# Fitting a nanobody to an NTF2 family protein from Echinicola

A tryptophan on a β-strand is the landmark of this site, with methionines and several charged residues around it. The target is a nuclear transport factor 2 (NTF2) family protein from Echinicola, and the binder is a 125-residue nanobody. Nothing here has been tested at the bench: structures and binding outcomes alike are computed.

Target sequence: MTEKGKFLKSFNEAFANGDIKTVLDAMTDDVEWVIVGDKTILGKAAVQSELQQMMPKAPLKISLAQIITHGKEAAVSGKIKMKDESLYAFCDTYEFSGFKNPKIKKMVSFVIKVDQTA

Starting nanobody: DVQLVESGGGLVQPGGSLRLSCAASGRTSGIRIMGWFRQAPGKEREFVVAISRGGITHDAVSLEGRFTISRDNAKNTVYLQINSLRPEDTAVYYCASSTISFVMFALDPEQYNYWGQGTLVTVSS

A model of the two together, with the target as the first chain:
């Protein structure tokens, strides 16, 4: 697994655990978060506000499927099981700020509800 | 500020259907999720169904698909179609709106910023 792959694994685990500080520290100040089909969130302060409002009190049950890295770009896919047993699949793409000490400059999230038993 | 007004509640027989509406007015540009909750007498307010601006829905697993949400973005209105009504569906139904982006996180009342006054649905025997 590449260093960016390890970084993204830790990033998604922090998100699942509600560790907002670690999530924000992984992003640039001018980060762009595109939620496909919904909205674009610009800047770390706006991302913080979104995370503070939406994060559940208990950790999410997340499983990562693929982590793909190439240059300044990456993709992570996986599933999230909610406390009511509903299941969501996701694929997030990432653009990093650079090659050394990289931070997430852009994140694009695709989230799809799947079969409640799958 | 956002104002939510529910309508369409009433008395129905078991096995019947009912369609509720919720119209949003005011500063609606920030609304990303519209949802329905209900509160039966002596019970806590419970999640029924929600829809994102993009049309992604999440319905409560316990309600077995009998509740369907739809959205008319041009009118800032959501509809709740309730089918195969049962006496246990008797409750005040509340419309709510949220600024968060993901419908899957919008299962608890604390995720919602604005609430309607509610509309009563009574299912008689």
């Amino acid at each position: 697994m590449t260093e960016k792959g390890k970084f993204l694994k830790s990033f998604n685990e922090a998100f699942a655990n509600g560790d907002i500080k670690t999530v924000l520290d992984a992003m640039t100040d001018d980060v762009e978060w595109v939620i496909v089909g919904d909205k674009t969130i610009l800047g770390k302060a706006a991302v913080q506000s979104e995370l503070q409002q939406m994060m559940p009190k208990a950790p999410l049950k997340i499983s990562l499927a693929q982590i793909i890295t190439h240059g300044k770009e990456a993709a992570v896919s996986g599933k999230i099981k909610m406390k009511d047993e509903s299941l969501y699949a996701f694929c997030d793409t990432y653009e990093f700020s650079g090659f050394k000490n990289p931070k997430i400059k852009k994140m694009v999230s695709f989230v799809i509800k799947v079969d409640q038993t799958a | 500020d956002v104002q939510l007004v529910e309508s369409g509640g009433g008395l129905v027989q078991p096995g019947g259907s009912l369609r509720l509406s919720c119209a949003a007015s005011g500063r609606t540009s920030g609304i990303r999720i519209m949802g329905w909750f209900r509160q039966a007498p002596g019970k806590e307010r419970e999640f029924v169904v929600a829809i994102s601006r993009g049309g992604i829905t999440h319905d409560a697993v316990s309600l077995e698909g009998r509740f369907t949400i739809s959205r008319d973005n041009a009118k800032n209105t959501v509809y709740l179609q309730i089918n195969s009504l049962r006496p246990e569906d008797t409750a005040v139904y509340y419309c709510a709106s949220s600024t968060i982006s993901f419908v899957m996180f919008a299962l608890d009342p604390e995720q919602y910023n604005y609430w309607g006054q509610g509309t009563l649905v009574t299912v008689s025997s």

At the start, the binder's CDR3 lies against target Trp33, Met54 and Met82. CDR1 meets target Asp38 and Lys39, while CDR2 reaches target Asp84, Tyr88 and Lys113. Each trial makes one replacement in the baseline, meaning the best binder so far.

## The helix end and the charged strand

Trial 1 is Gln111Lys in CDR3, where the glutamine only grazes target Gln53 and Met54. The predicted verdict is strongly favorable, and it becomes the baseline. The lysine rests on target Met54 and hydrogen-bonds to the backbone of Gln53 and Met55. A helix ends here, and its exposed carbonyls probably welcome a positive charge.

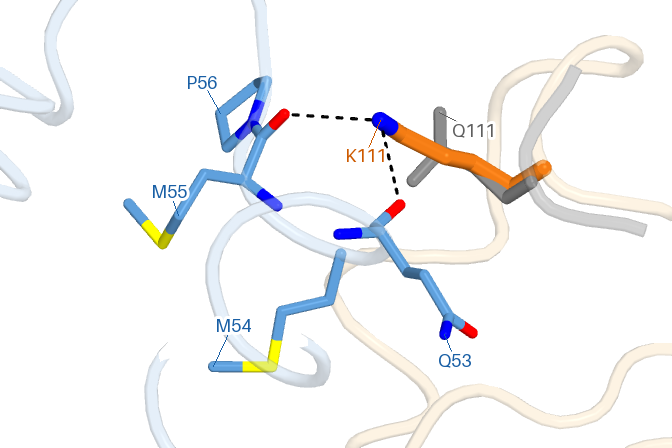
Gln111Lys beside target Gln53, Met54 and Met55, with the old side chain gray, the new one orange and target residues blue. Dashes in these pictures mark polar contacts in a single prediction; only those that persist from model to model count as bonds in the text.

Trial 2, Lys111Glu, reverses the charge facing those backbone groups. It is predicted to fall far below the baseline, so lysine stays. No reliable pose emerges, but repulsion from the carbonyls would fit both results.

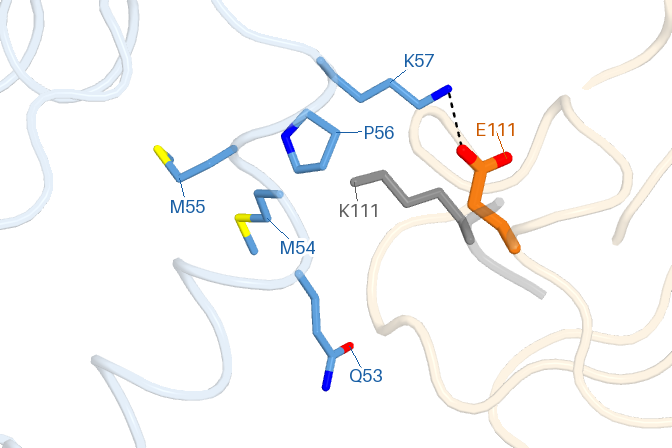
Lys111Glu near target Gln53 through Lys57.

Trial 3 is Arg32His in CDR1, where arginine forms a salt bridge with target Asp38 but also lies against Lys39. With histidine, the target is expected to be held more tightly, and the replacement is kept. Binder His32 hydrogen-bonds to target Asp38, as do binder Ser52 and the Gly54 backbone. Relief of repulsion from target Lys39 likely contributes.

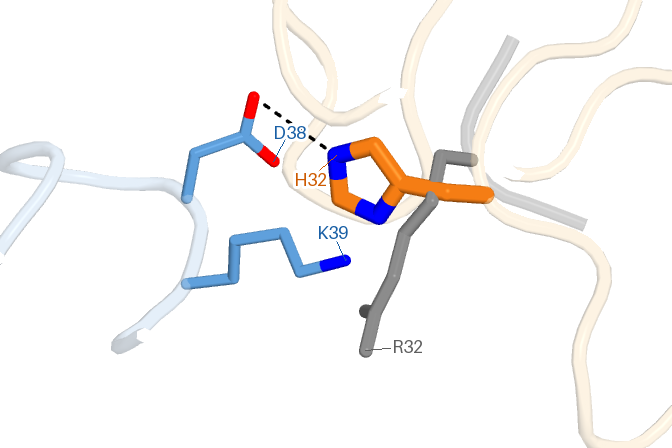
Arg32His beside target Asp38 and Lys39.

Trial 4, Ile100Leu, reshapes a CDR3 side chain resting on target Gln53 and Met54. The thing to know is that it leaves predicted binding about the same, so isoleucine stays. Leucine touches the same pair, suggesting that either shape covers this patch.

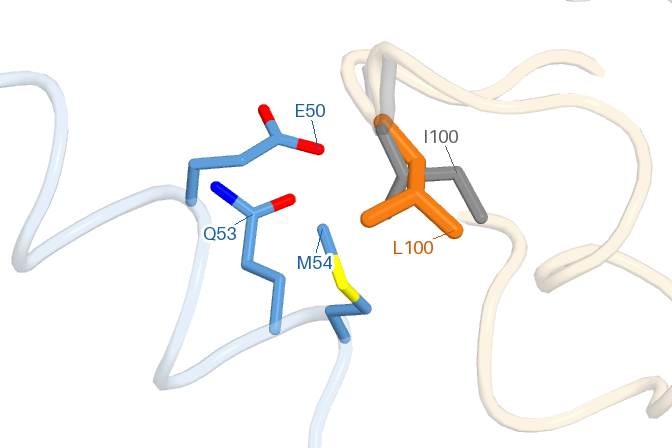
Ile100Leu against target Glu50, Gln53 and Met54.

## CDR2 beside target Gly37 and Asp38

Trial 5 is Gly54Glu, at a binder glycine whose backbone hydrogen-bonds to target Asp38. Adding glutamate is predicted to weaken binding, and it is dropped. It presses against target Gly37 and Asp38 without that bond, and placing one acid beside another is probably costly.

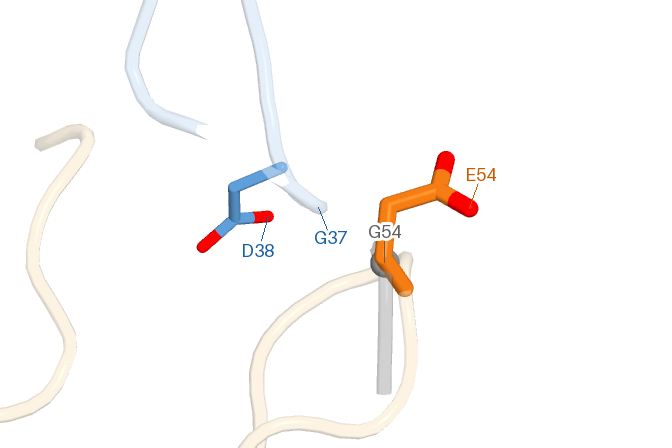
Gly54Glu beside target Gly37 and Asp38.

Trial 6, Ser52Arg, changes another hydrogen-bond partner of target Asp38. With arginine in place, modelled binding falls far short of the baseline, so serine stays. The arginine does form a salt bridge with target Asp38 and a hydrogen bond to the Gly37 backbone, but binder Gly54 loses its backbone bond. Its bulk may disturb a closely fitted loop.

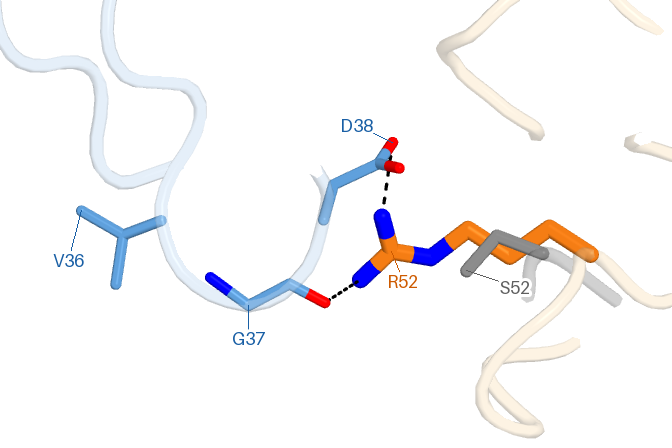
Ser52Arg near target Val36, Gly37 and Asp38.

## CDR3 on the hydrophobic patch

Trial 7 is Phe102Asp, replacing a ring that sits against target Trp33, Ile35 and Met54. The computed verdict is strongly unfavorable, and the baseline stands. There is no dependable pose to inspect, though burying a carboxylate among these nonpolar groups would presumably be expensive.

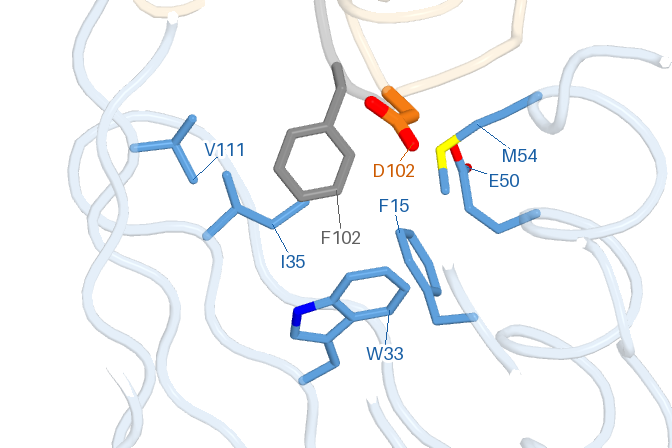
Phe102Asp, laid onto the earlier design's pose, among target Trp33, Ile35 and Met54.

Trial 8, Phe102Tyr, adds a hydroxyl to the same ring. It is predicted to underperform the baseline and is set aside. Tyrosine keeps the ring's neighbors, reaches target Val111 and hydrogen-bonds to target Ser109, so the contacts do not explain the loss. Stripping water from the hydroxyl may cost more than the bond returns.

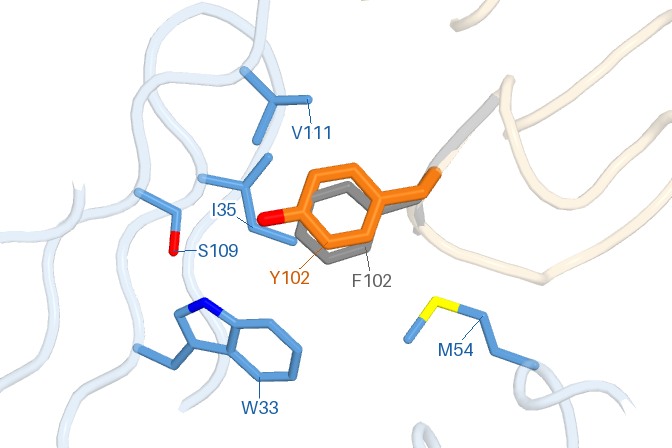
Phe102Tyr among target Trp33, Ile35, Met54, Ser109 and Val111.

Trial 9 is Phe105Leu, at a ring touching target Phe15, Met54, Pro56, Leu60 and Met82. Were it adopted, the predicted hold on the target would be weaker, so phenylalanine stays. Of those partners, leucine keeps only Met54, apparently lacking the reach to span the pocket.

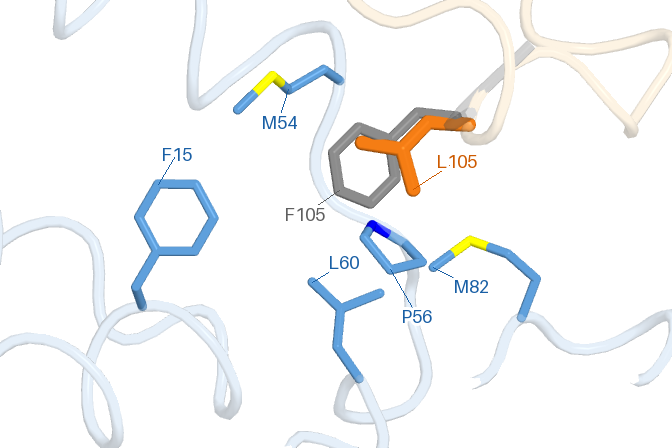
Phe105Leu among target Phe15, Met54, Pro56, Leu60 and Met82.

Trial 10, Phe105Asn, swaps that same pocket ring for a small amide. It greatly weakens the modelled interaction and is discarded. The binder cannot be placed with confidence, but asparagine plausibly adds a polarity penalty to the lost packing.

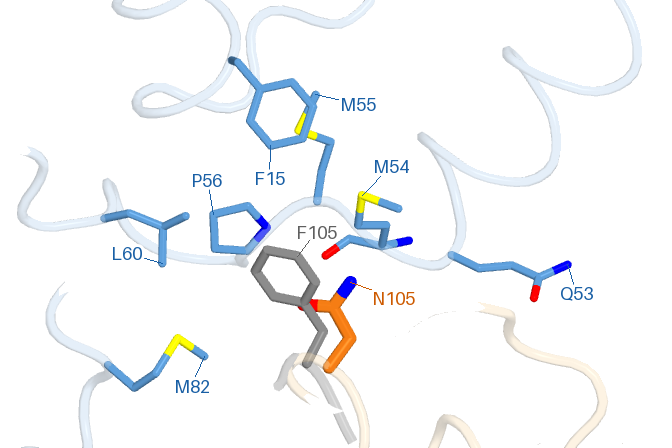
Phe105Asn near target Phe15, Met54, Pro56, Leu60 and Met82.

Trial 11, Phe102Gly, removes the side chain lying on target Trp33, Ile35 and Met54. This is expected to make binding weaker, and the ring is retained. The glycine backbone bonds to target Asp38, while binder Ser52 and Gly54 lose their bonds to it. The drop is smaller than with aspartate, suggesting that a vacancy costs less here than a buried charge.

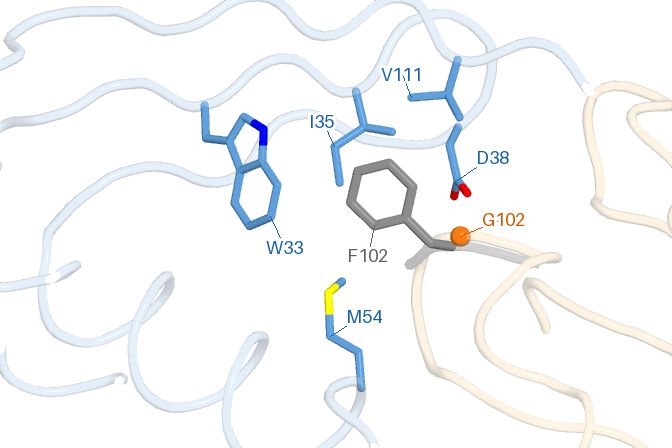
Phe102Gly near target Trp33, Ile35, Asp38 and Met54.

## CDR1 and CDR2 around target Asp38

Trial 12 is Ile56Arg in CDR2, where isoleucine hardly reaches target Asp38. With arginine in place, the binder is predicted to outperform the baseline and takes over that role. Binder Arg56 forms a salt bridge with target Asp38 and hydrogen-bonds to the Gly37 backbone. Arginine at binder position 52 finds the same partners, but from position 56 it leaves the Ser52 and Gly54 bonds intact, which may be the difference.

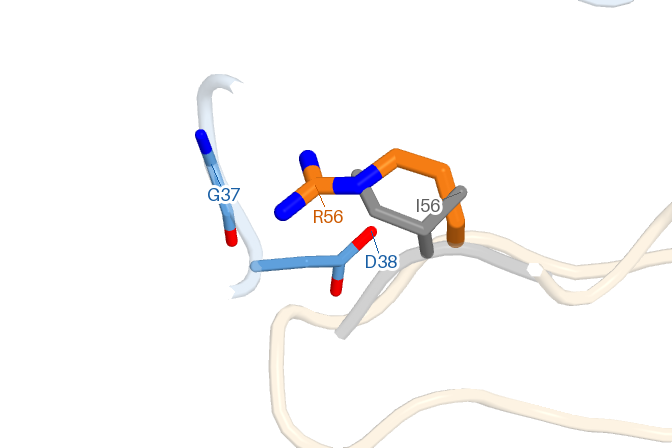
Ile56Arg beside target Gly37 and Asp38.

Trial 13, His32Glu, replaces a histidine that now rests on and hydrogen-bonds to target Asp38. The predicted verdict is neutral, and histidine stays. Glutamate leans on target Lys39 instead. Together with trial 3, this suggests that avoiding arginine here matters more than the histidine's own bond.

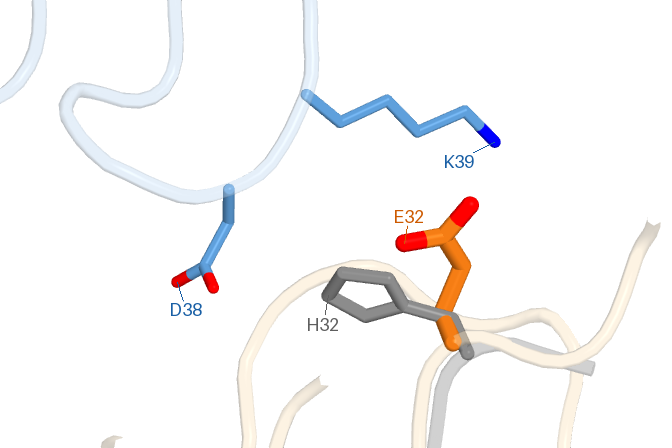
His32Glu beside target Asp38 and Lys39.

## Across the CDR3 and CDR2 contact surface

Trial 14 repeats Phe105Leu in the Arg56 baseline, where the ring touches target Met54, Pro56, Leu60 and Met82. It trails the baseline in predicted binding and is dropped. Leucine again reaches only target Met54, so the preference for the larger ring seems to hold in both backgrounds.

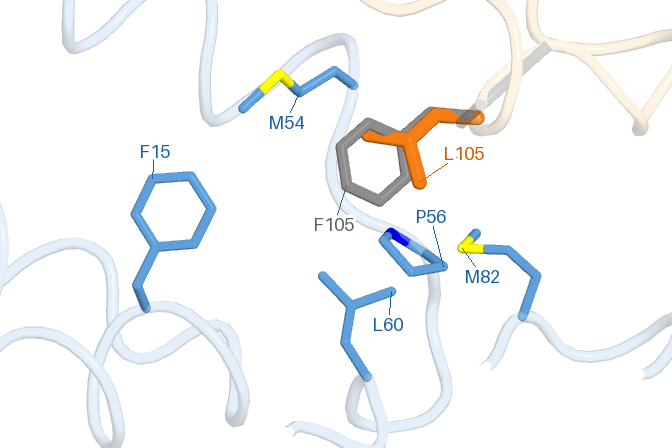
Phe105Leu near target Met54, Pro56, Leu60 and Met82.

Trial 15 is Lys111Asn, at the lysine that hydrogen-bonds to the backbone of target Met55. Should it be adopted, the target is expected to be held more weakly, so lysine remains. Asparagine makes a backbone hydrogen bond with target Gln53 instead, and probably lacks the length and charge that suit the helix end.

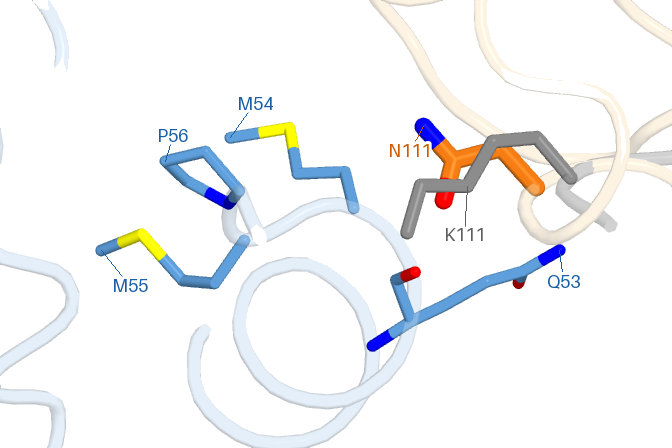
Lys111Asn near target Gln53, Met54 and Met55.

Trial 16, Gly55Pro, changes a CDR2 glycine with no consistent target contact. It sharply weakens the computed interaction and is left out. Proline touches target Gly37 and Asp38, but binder Ser52 and Gly54 lose their bonds to Asp38, and binder His58 loses its bond to target Asp84. The loop likely needs a backbone shape that proline cannot adopt.

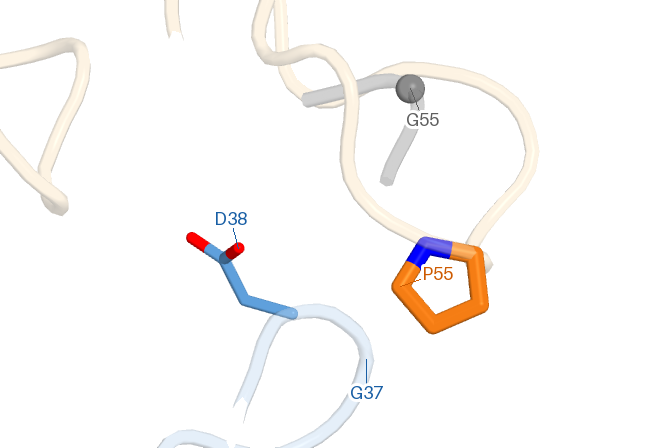
Gly55Pro beside target Gly37 and Asp38, with the old binder laid onto the new pose.

Trial 17 is Thr99His in CDR3, where threonine hydrogen-bonds to target Gln53 and, through its backbone, to Lys39. Adding histidine is predicted to make little difference, so threonine stays. Only the backbone bond survives, which suggests that the other is dispensable.

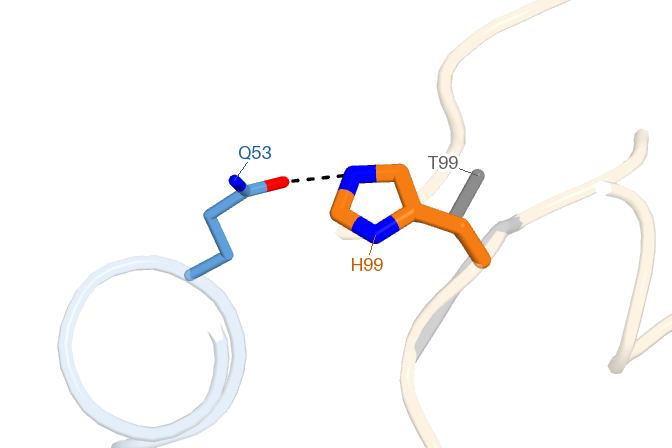
Thr99His beside target Gln53.

Trial 18, Ile100Ser, shortens the side chain lying on target Gln53 and Met54. With serine in place, the binder is predicted to fall far behind the baseline, and isoleucine is kept. Serine merely skims target Glu50, Gln53 and Met54, and binder His32 and Arg56 lose hydrogen bonds. Since leucine is tolerated, nonpolar bulk appears to be the requirement.

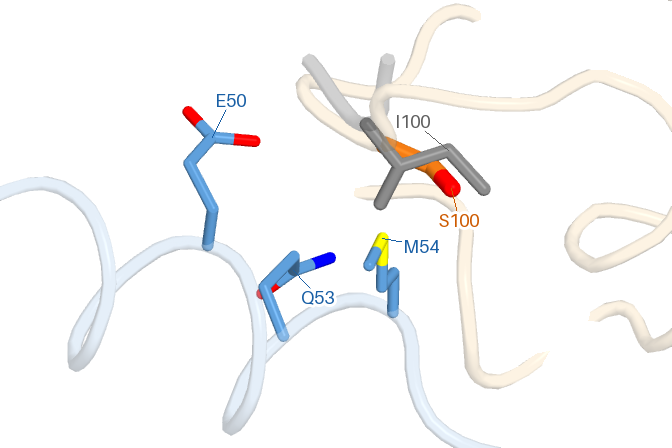
Ile100Ser near target Glu50, Gln53 and Met54.

## The whole interface

The best design overall is Arg32His/Ile56Arg/Gln111Lys. It is predicted to bind far better than the starting nanobody, and its interface is modelled with confidence.

Final nanobody: DVQLVESGGGLVQPGGSLRLSCAASGRTSGIHIMGWFRQAPGKEREFVVAISRGGRTHDAVSLEGRFTISRDNAKNTVYLQINSLRPEDTAVYYCASSTISFVMFALDPEKYNYWGQGTLVTVSS

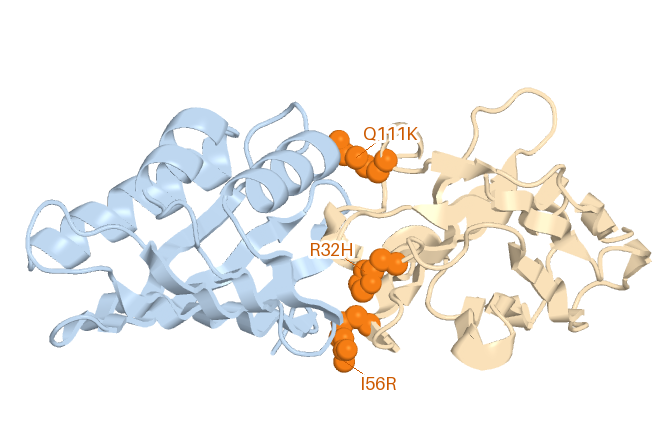
The final complex, with the target pale blue, the binder pale orange and the Arg32His/Ile56Arg/Gln111Lys side chains as orange spheres.

The predictions favor a hydrophobic center in CDR3: binder Phe102 against target Trp33 and Ile35, binder Phe105 between target Met54 and Met82, and isoleucine or leucine at binder position 100. Around that center, they favor well-placed positive charge, with binder Lys111 at the helix end and binder Arg56 reaching target Asp38. Binder position 32 accepts histidine or glutamate, and position 99 accepts threonine or histidine.

The predictions also favor keeping binder Ser52, Gly54 and Gly55, small residues that appear to let CDR2 settle around target Asp38. What they argue against in the binder is bulk or proline at those positions, arginine at 32, an acid at 111, and smaller or more polar side chains at 100, 102 and 105.